Researcher: The target is an HTH iclR-type domain-containing protein.

Target sequence: MATKSLFIEFMGDSPTVRVLDFLMSERDLDFSITDMARNSGIGRATLYRIWDALVRNGIIVPTRVIGKAKLYKLNKGNKKIKKLIELDDALILEDLRKRSRKLKVAAQQ

Starting minibinder sequence: MKKYAHKAIAFLKKQLSDYKEKFGEEKVAPLDKRLQPMFKEVSKYMKKGEYGKAMIVLVEMYNLLEEFYAANN

In silico complex, binder last:
């Protein structure tokens, strides 16, 4: 059982949000469609169903081909994606601050 | 907790890099030297699947980064 990420909890749990969450956690790496679906926790059929929207909205871009596998990565050059990364960072920062306060309180007790 | 810990690691690495750019590598060097073994300790816990222990170290690293910023900004 994996605890949902702060990003998924904030945005709502949908296939598109799960893909975004995974890609933002591995911002500089590229993946096959199969690896992307597996690591996002969605079915391959689901990923194929939303694929055109991911490309059309500039969320993912192709990178290279290894054998027969086409690889894709998060489009960090997209202004909308940059803003989503900023949101994800803000959620991480807020949680680190909460954990820091809890750790300091525990140390005083 | 695994995915969250990975995001926290990436966030702290970026924050350290941003501090090097803002304050210069010489000023950040003592902080960098202190954080490097902590990053290795986190990596060890992540490989063992001990994500709670990794997060404790990551929060301590966050505190060090915040203390540095307060002292130098």
């Amino acid at each position: 059982m994996a605890t949902k990420s702060l990003f998924i909890e904030f945005m709502g749990d949908s296939p598109t949000v799960r893909v975004l969450d995974f890609l933002m956690s591995e911002r500089d790496l590229d993946f096959s469609i199969t690896d992307m679906a597996r690591n996002s926790g969605i079915g391959r059929a689901t990923l194929y169903r939303i694929w055109d929207a991911l490309v059309r909205n500039g969320i993912i871009v192709p990178t290279r081909v290894i054998g027969k596998a086409k690889l894709y990565k998060l489009n960090k050059g997209n202004k909308k994606i940059k803003k989503l990364i900023e949101l994800d960072d803000a959620l991480i920062l807020e949680d680190l601050r909460k954990r820091s306060r809890k750790l300091k309180v525990a140390a005083q007790q | 907790m695994k995915k969250y810990a990975h995001k926290a690691i990436a966030f702290l690495k970026k924050q350290l890099s941003d501090y090097k750019e803002k304050f210069g590598e010489e000023k950040v060097a003592p902080l960098d030297k202190r954080l490097q073994p902590m990053f290795k300790e986190v990596s060890k816990y992540m490989k063992k699947g001990e994500y709670g222990k990794a997060m404790i170290v990551l929060v301590e690293m966050y505190n060090l980064l915040e203390e540095f910023y307060a002292a130098n900004n």

Modeller: All structures and outcomes here are computed predictions of the interface, with no experimental measurements behind them.

Researcher: The first variant is p.Tyr4Phe, in the binder's helix 1. Tyr4 rests against target Leu6, Ile92 and Asp95, and hydrogen-bonds to that aspartate. What happens without the hydroxyl?

Modeller: The variant roughly ties with the starting design, which remains the baseline. Phe4 loses the hydrogen bond, keeps the same neighbours and adds target Leu96. The hydroxyl therefore seems dispensable.

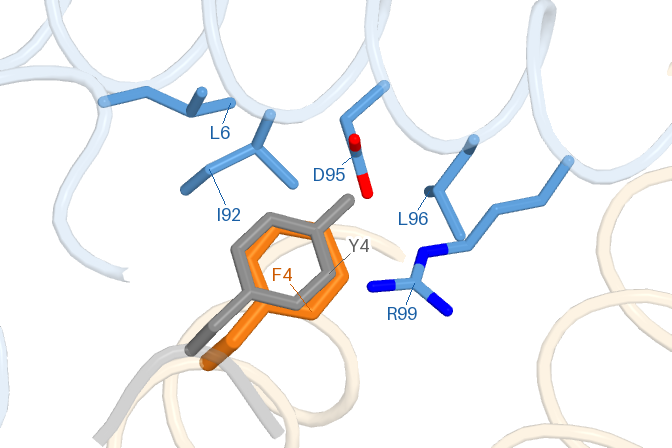
Binder p.Tyr4Phe, with the old side chain gray, the new one orange and target residues, including Leu6, Ile92 and Asp95, blue. Only one of the repeated predictions is pictured each time, with dashes for its possible hydrogen bonds; the text goes by what most predictions agree on, which may be fewer bonds.

Researcher: In helix 3, binder Tyr62 lies against target Leu93, Leu96, Arg97 and Ser100, with a hydrogen bond to Arg97. How does p.Tyr62Asp fare?

Modeller: It underperforms the baseline by a wide margin in silico. Binder Asp62 and Glu66 form salt bridges with target Arg97, but Asp62 keeps only Leu96 as a packing partner. Elsewhere, binder Lys7 loses its bridge to target Asp21, and binder Phe11 leaves target Asp89 and Ile92. A negative charge beside the leucines may unsettle the wider interface.

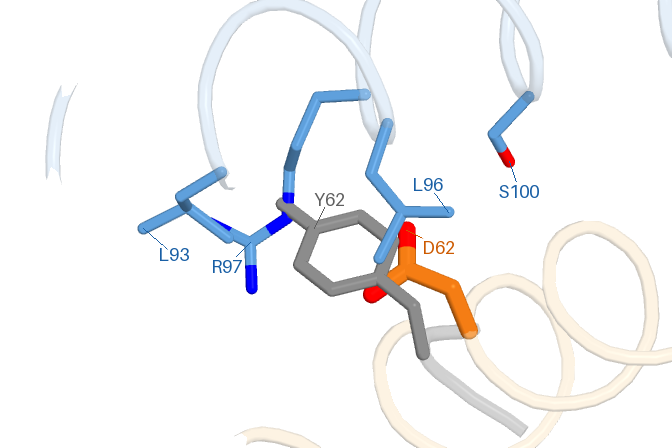
Binder p.Tyr62Asp with target Leu93, Leu96, Arg97 and Ser100.

Researcher: What about p.Val59Lys/p.Tyr62Gln? It replaces the same tyrosine along with its helix 3 neighbour Val59, which touches target Arg99 and Ser100.

Modeller: The pair underperforms heavily in silico. Lys59 meets target Leu96 and Arg99 and makes a backbone hydrogen bond with Ser100, while Gln62 touches target Leu93 and Leu96. Polar contacts appear elsewhere, but binder Met55 and Asn63 lose their partners. Lysine may be unwelcome near the positive Arg99, though neither mutation is isolated.

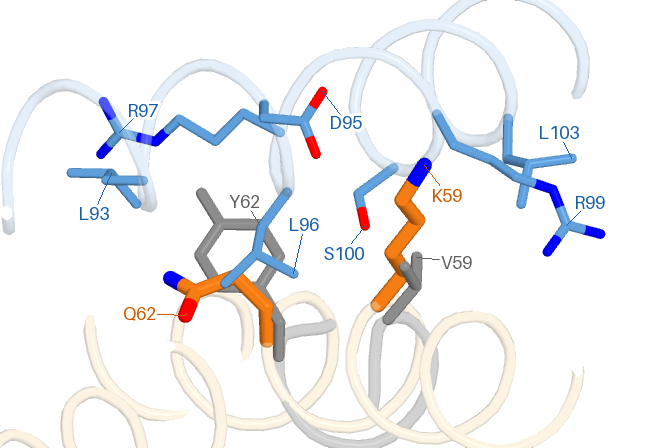
Binder p.Val59Lys/p.Tyr62Gln with target Leu93, Leu96, Arg97, Arg99 and Ser100.

Researcher: Binder Lys7, in helix 1, forms salt bridges with target Asp21 and Asp88 and lies against Ser25 and Ile92. What does p.Lys7Leu do?

Modeller: In silico it greatly underperforms the baseline. No reliable bound arrangement emerges, so its contacts cannot be described. Leucine offers neither charge nor side-chain hydrogen bonds, and probably leaves the target's aspartates without a polar partner.

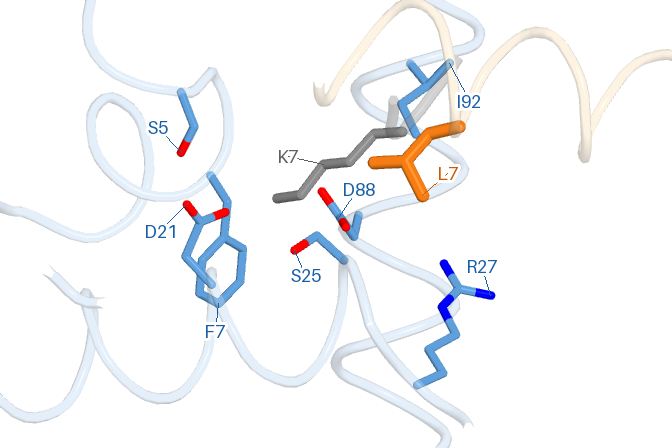
Binder p.Lys7Leu with target Asp21, Ser25, Asp88 and Ile92.

Researcher: Next is p.Met1Tyr/p.Met55Trp. Met1, in the binder's opening loop, only grazes target Arg99, while Met55 in helix 3 leans on it.

Modeller: This variant underperforms in silico. Tyr1 still just brushes Arg99, and Trp55 spans target Leu96 and Arg99. The contacts don't explain the decline, and this pair alone cannot show which mutation is responsible.

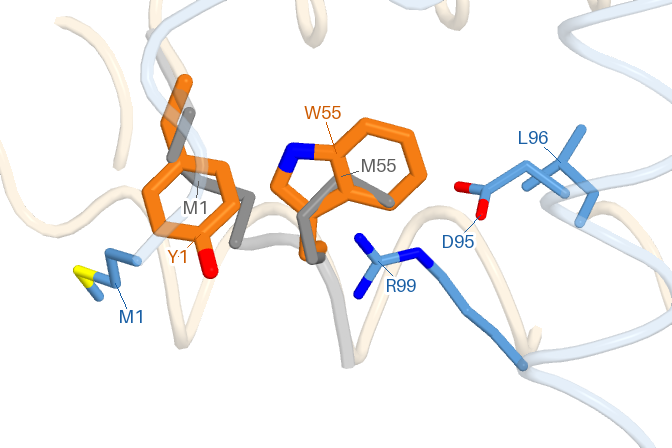
Binder p.Met1Tyr/p.Met55Trp with target Asp95, Leu96 and Arg99.

Researcher: And p.Met1Tyr alone, changing only the residue that grazes target Arg99?

Modeller: It also underperforms the baseline in silico, despite a new backbone hydrogen bond with target Thr3. The tyrosine could thus account for the previous decline without any harm from the tryptophan, although the structural cause is unclear.

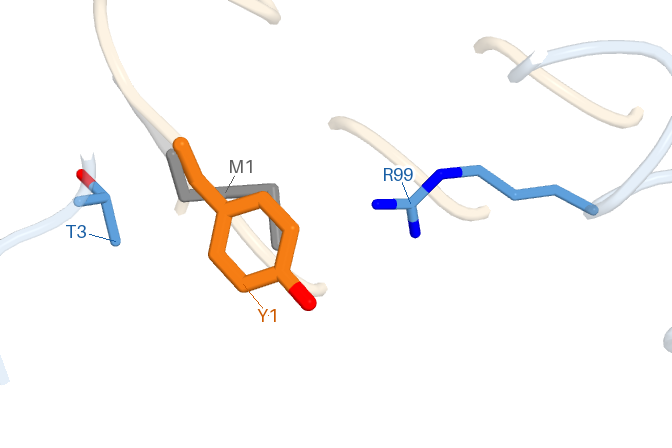
Binder p.Met1Tyr with target Thr3 and Arg99.

Researcher: How does p.Met1Gln compare, at that same loose contact with target Arg99?

Modeller: It comes out about level, and the baseline stays. Binder Gln1 makes only a glancing contact with the target's own Met1. A flexible, methionine-like shape may be tolerated at this edge.

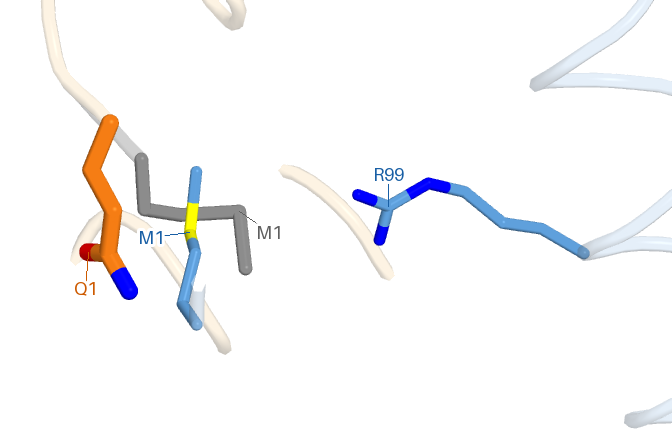
Binder p.Met1Gln with target Met1 and Arg99.

Researcher: With p.Lys7Arg, a different positive side chain replaces the lysine bridging target Asp21 and Asp88. What follows?

Modeller: The prediction is essentially unchanged, so lysine stays. Arg7 keeps the salt bridges, hydrogen-bonds to target Ser25 and the Asp21 backbone, and reaches Met24. It also approaches target Arg27, where repulsion may cancel those additions.

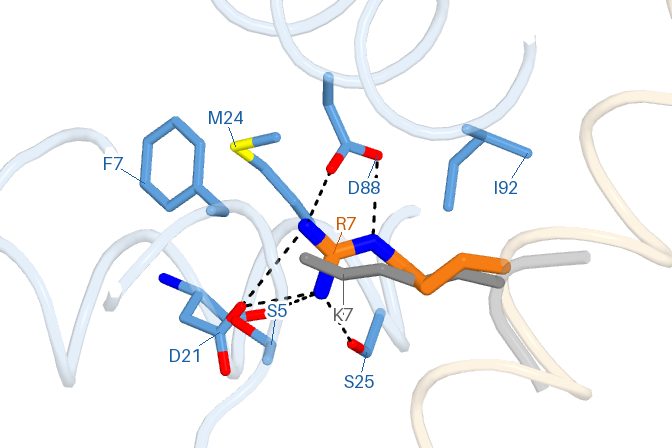
Binder p.Lys7Arg with target Asp21, Met24, Ser25 and Asp88.

Researcher: And p.Lys7His, putting an imidazole ring between those target aspartates?

Modeller: This one outperforms the starting design in silico and becomes the baseline. His7 hydrogen-bonds to target Asp21 and Asp88 while nestling against them, Ser25 and Ile92. Binder Lys3, His6 and Ala10 gain contacts with target Ser5, Glu26 and Arg27, respectively. A compact polar ring may satisfy the aspartates while letting helix 1 settle more closely, so salt bridges appear optional here.

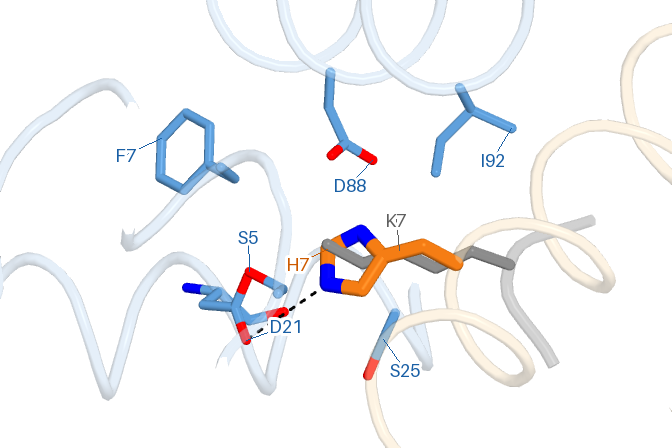
Binder p.Lys7His with target Asp21, Ser25, Asp88 and Ile92.

Researcher: Binder Ala10, in helix 1, now touches target Arg27. What comes of p.Ala10Asp?

Modeller: It underperforms the His7 baseline sharply in silico. Despite the nearby arginine, Asp10 finds no lasting partner. Binder His7 loses target Asp21, and binder His6 loses its hydrogen bond to target Glu26. The acidic residues on this part of the target may repel the added carboxylate.

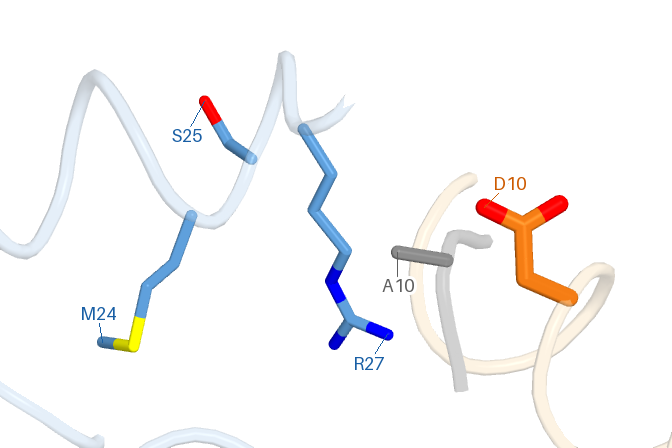
Binder p.Ala10Asp with target Met24, Ser25 and Arg27.

Researcher: Consider p.His7Arg/p.Val59Ile. His7 holds target Asp21 and Asp88, and Val59 sits against target Arg99 and Ser100.

Modeller: Together they underperform by a large margin in silico. Arg7 bridges the aspartates but sits near the like-charged target Arg27, and the contacts gained by binder Lys3, His6 and Ala10 disappear. Ile59 keeps its partners and adds target Leu103. Losing histidine is the likelier cause, since arginine only matches lysine in the earlier comparison.

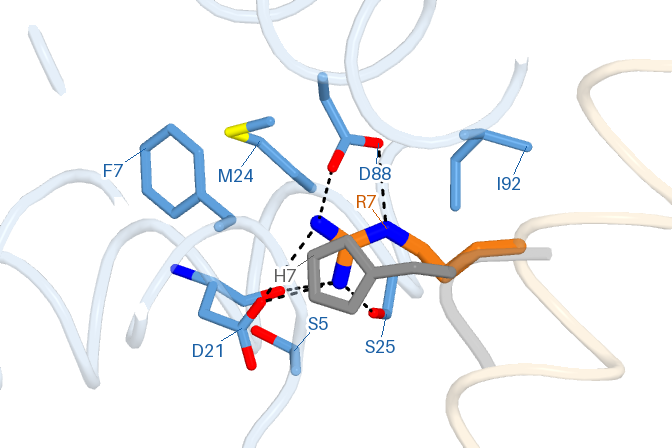
Binder p.His7Arg with target Asp21, Met24, Ser25 and Asp88.

Researcher: In this baseline, binder Met1 shares a backbone-to-backbone hydrogen bond with target Ala2. What about p.Met1Ile?

Modeller: The variant underperforms in silico. Ile1 lacks that bond and merely skims target Ala2 and Thr3. As with tyrosine, a less flexible side chain may fit this terminus poorly, though such light contacts are weak evidence.

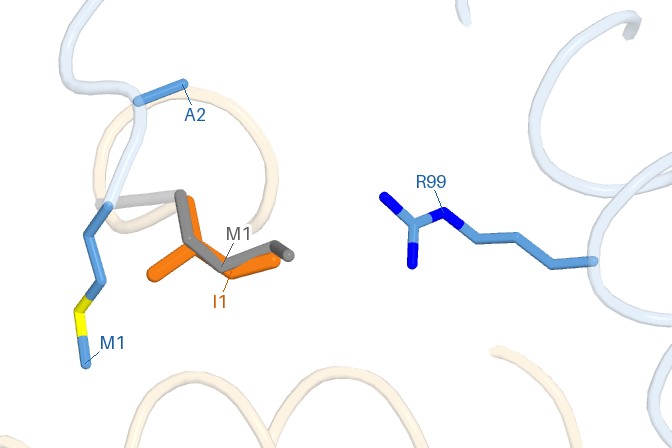
Binder p.Met1Ile with target Met1, Ala2 and Arg99.

Researcher: Binder Tyr4 still touches target Leu6 and Ile92 and hydrogen-bonds to Asp95. How does p.Tyr4Ile do?

Modeller: It outperforms the baseline in silico and is carried forward with His7. Ile4 contacts only target Leu6, so the contacts alone don't explain the gain. Given the tie with phenylalanine, one possibility is that a smaller aliphatic group fits here more easily than an aromatic ring.

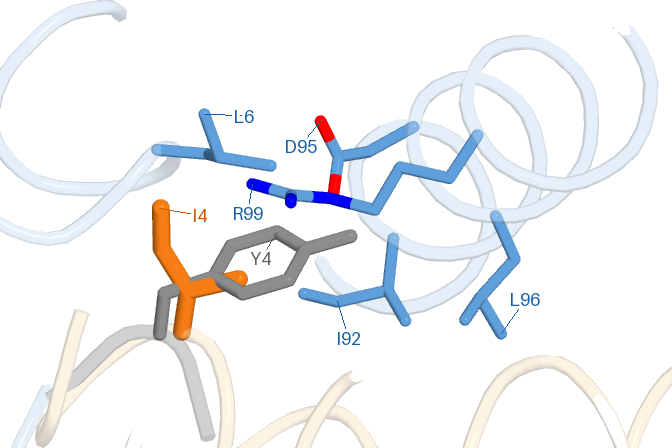
Binder p.Tyr4Ile with target Leu6, Ile92 and Asp95.

Researcher: Next is p.His6Asn/p.Val59Met. His6, in helix 1, hydrogen-bonds to target Glu26, and Val59 rests on target Arg99 and Ser100.

Modeller: In silico, this combination greatly underperforms the new baseline. Asn6 loses Glu26 and scarcely reaches target Ser25. Met59 touches target Arg99 and Leu103, but both it and binder Tyr62 lack contact with Ser100. Losses on either helix could be responsible.

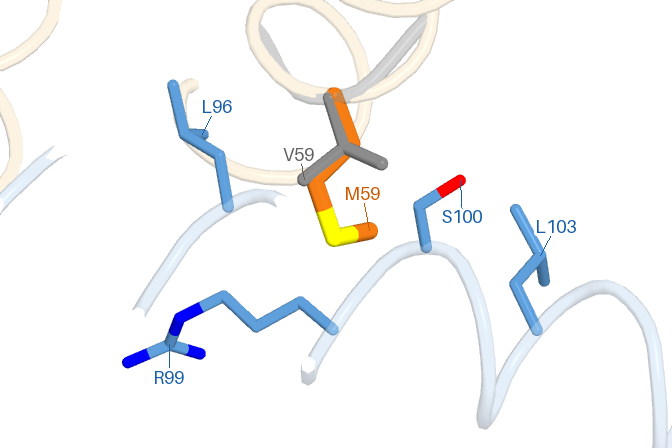
Binder p.Val59Met with target Arg99, Ser100 and Leu103.

Researcher: What does p.Val59Ile do by itself, at that contact with target Arg99 and Ser100?

Modeller: It performs on a par with the baseline, so valine stays. Ile59 preserves those contacts and extends to target Leu103. Either branched side chain seems acceptable, which further implicates arginine in p.His7Arg/p.Val59Ile, although the baseline has since changed.

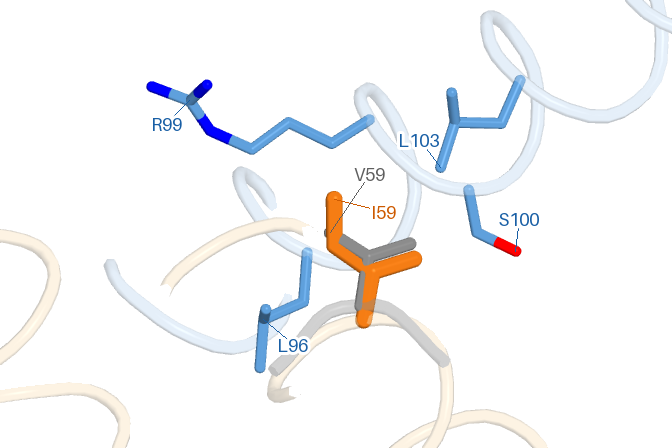
Binder p.Val59Ile with target Arg99, Ser100 and Leu103.

Researcher: And p.Lys3Leu/p.Ile56Leu? Lys3, in helix 1, lies along target Thr3, Lys4 and Ser5 and forms a salt bridge with Asp21. Ile56, in helix 3, has no consistent target partner.

Modeller: There is little difference, and neither mutation is kept. Leu3 retains the packing without the salt bridge, while Leu56 reaches target Leu103. The bridge may be dispensable, or the new contact may offset its loss.

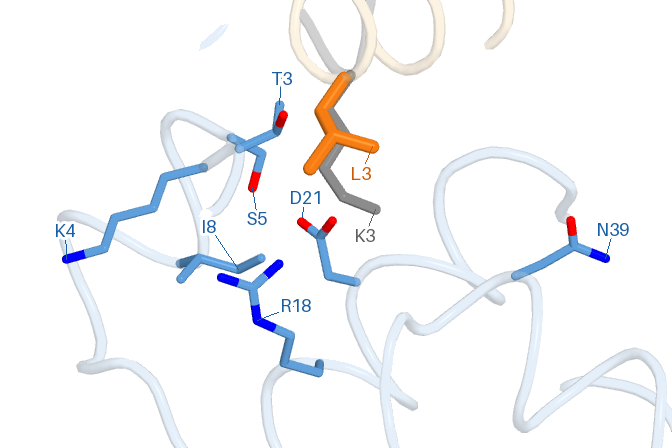
Binder p.Lys3Leu with target Thr3, Lys4, Ser5 and Asp21.

Researcher: Now take p.His6Lys/p.Tyr62Asn. His6 hydrogen-bonds to target Glu26, and Tyr62 covers target Leu93, Leu96, Arg97 and Ser100.

Modeller: The pair outperforms in silico, and both mutations join the baseline. Lys6 lies against target Glu26 and forms a salt bridge with it. Asn62 touches only target Leu96, while binder Glu66 gains a bridge to target Arg97. The new charge pairs may outweigh the lost ring, but neither mutation can be credited alone. The Glu66 bridge also appears in the Asp62 and Gln62 variants, so it is evidently not enough by itself.

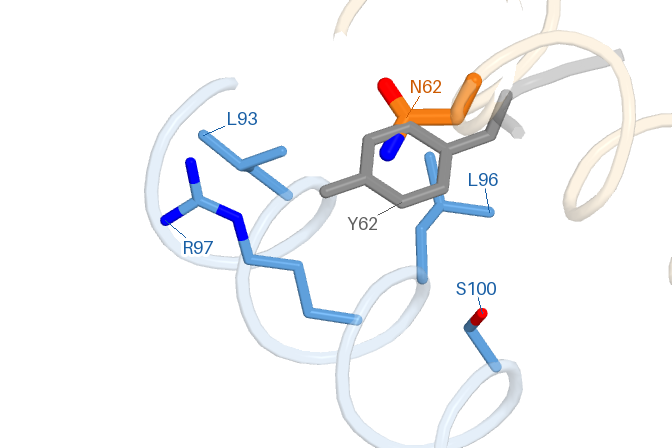
Binder p.Tyr62Asn with target Leu93, Leu96, Arg97 and Ser100.

Researcher: Binder Lys14, in helix 1, forms a salt bridge with target Asp89. What is the effect of p.Lys14Tyr?

Modeller: The result is roughly a draw, and lysine is retained. Tyr14 only brushes target Arg27 and Asp89, suggesting that this salt bridge contributes little to predicted binding.

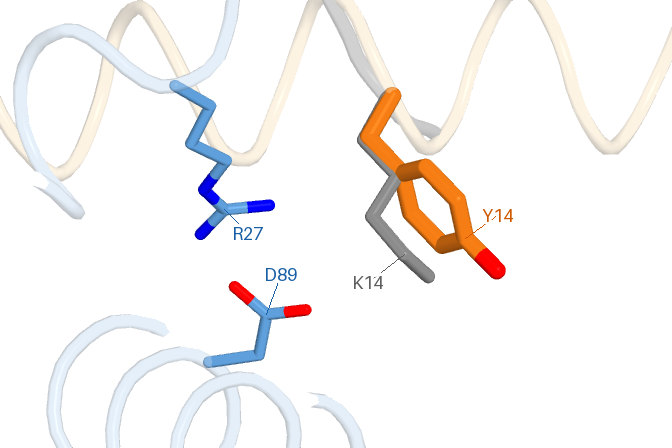
Binder p.Lys14Tyr with target Arg27 and Asp89.

Researcher: Which design ranks best overall?

Modeller: The one carrying p.Tyr4Ile/p.His6Lys/p.Lys7His/p.Tyr62Asn. It far outperforms the starting design in silico, and its interface is predicted with confidence.

Final sequence: MKKIAKHAIAFLKKQLSDYKEKFGEEKVAPLDKRLQPMFKEVSKYMKKGEYGKAMIVLVEMNNLLEEFYAANN

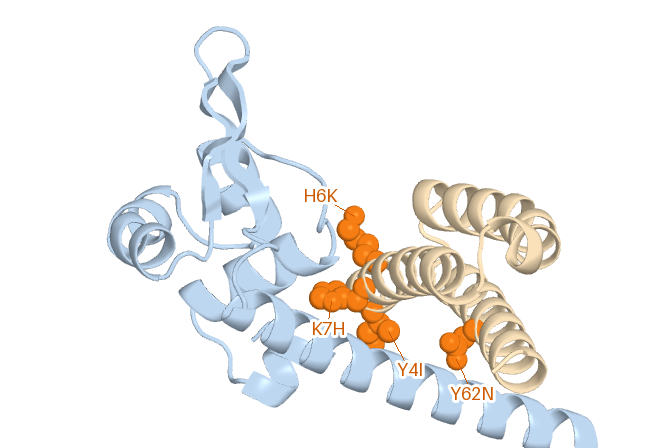
The whole final complex, with the target pale blue, the binder pale orange and side chains that differ from the start as orange spheres.

Researcher: So what does this target want from a binder?

Modeller: On helix 1, the predictions favor a hydrogen-bonding side chain at position 7, between target Asp21 and Asp88, with histidine ahead of lysine or arginine. They prefer isoleucine to tyrosine at binder position 4, against target Leu6, and a small, neutral alanine to aspartate at position 10. Binder Phe11 supplies hydrophobic contact with target Ile92, Leu93 and Leu96, though no variant tests it.

On helix 3, they favor valine or isoleucine at position 59, against target Arg99 and Ser100. Binder position 62 need not be aromatic: neutral asparagine does well when accompanied by Lys6 facing target Glu26. Binder Met55, Asn63 and Glu66 complete this face, meeting target Arg99, Ser100 and Arg97.

The predictions disfavor leucine at binder position 7, aspartate at 10 or 62, and tyrosine or isoleucine at 1. Lysine or methionine at 59, asparagine at 6 and glutamine at 62 are suspect, but appear only in paired mutations. An opposite charge nearby is not reason enough for a mutation, since the favored designs also keep both helices seated on the target.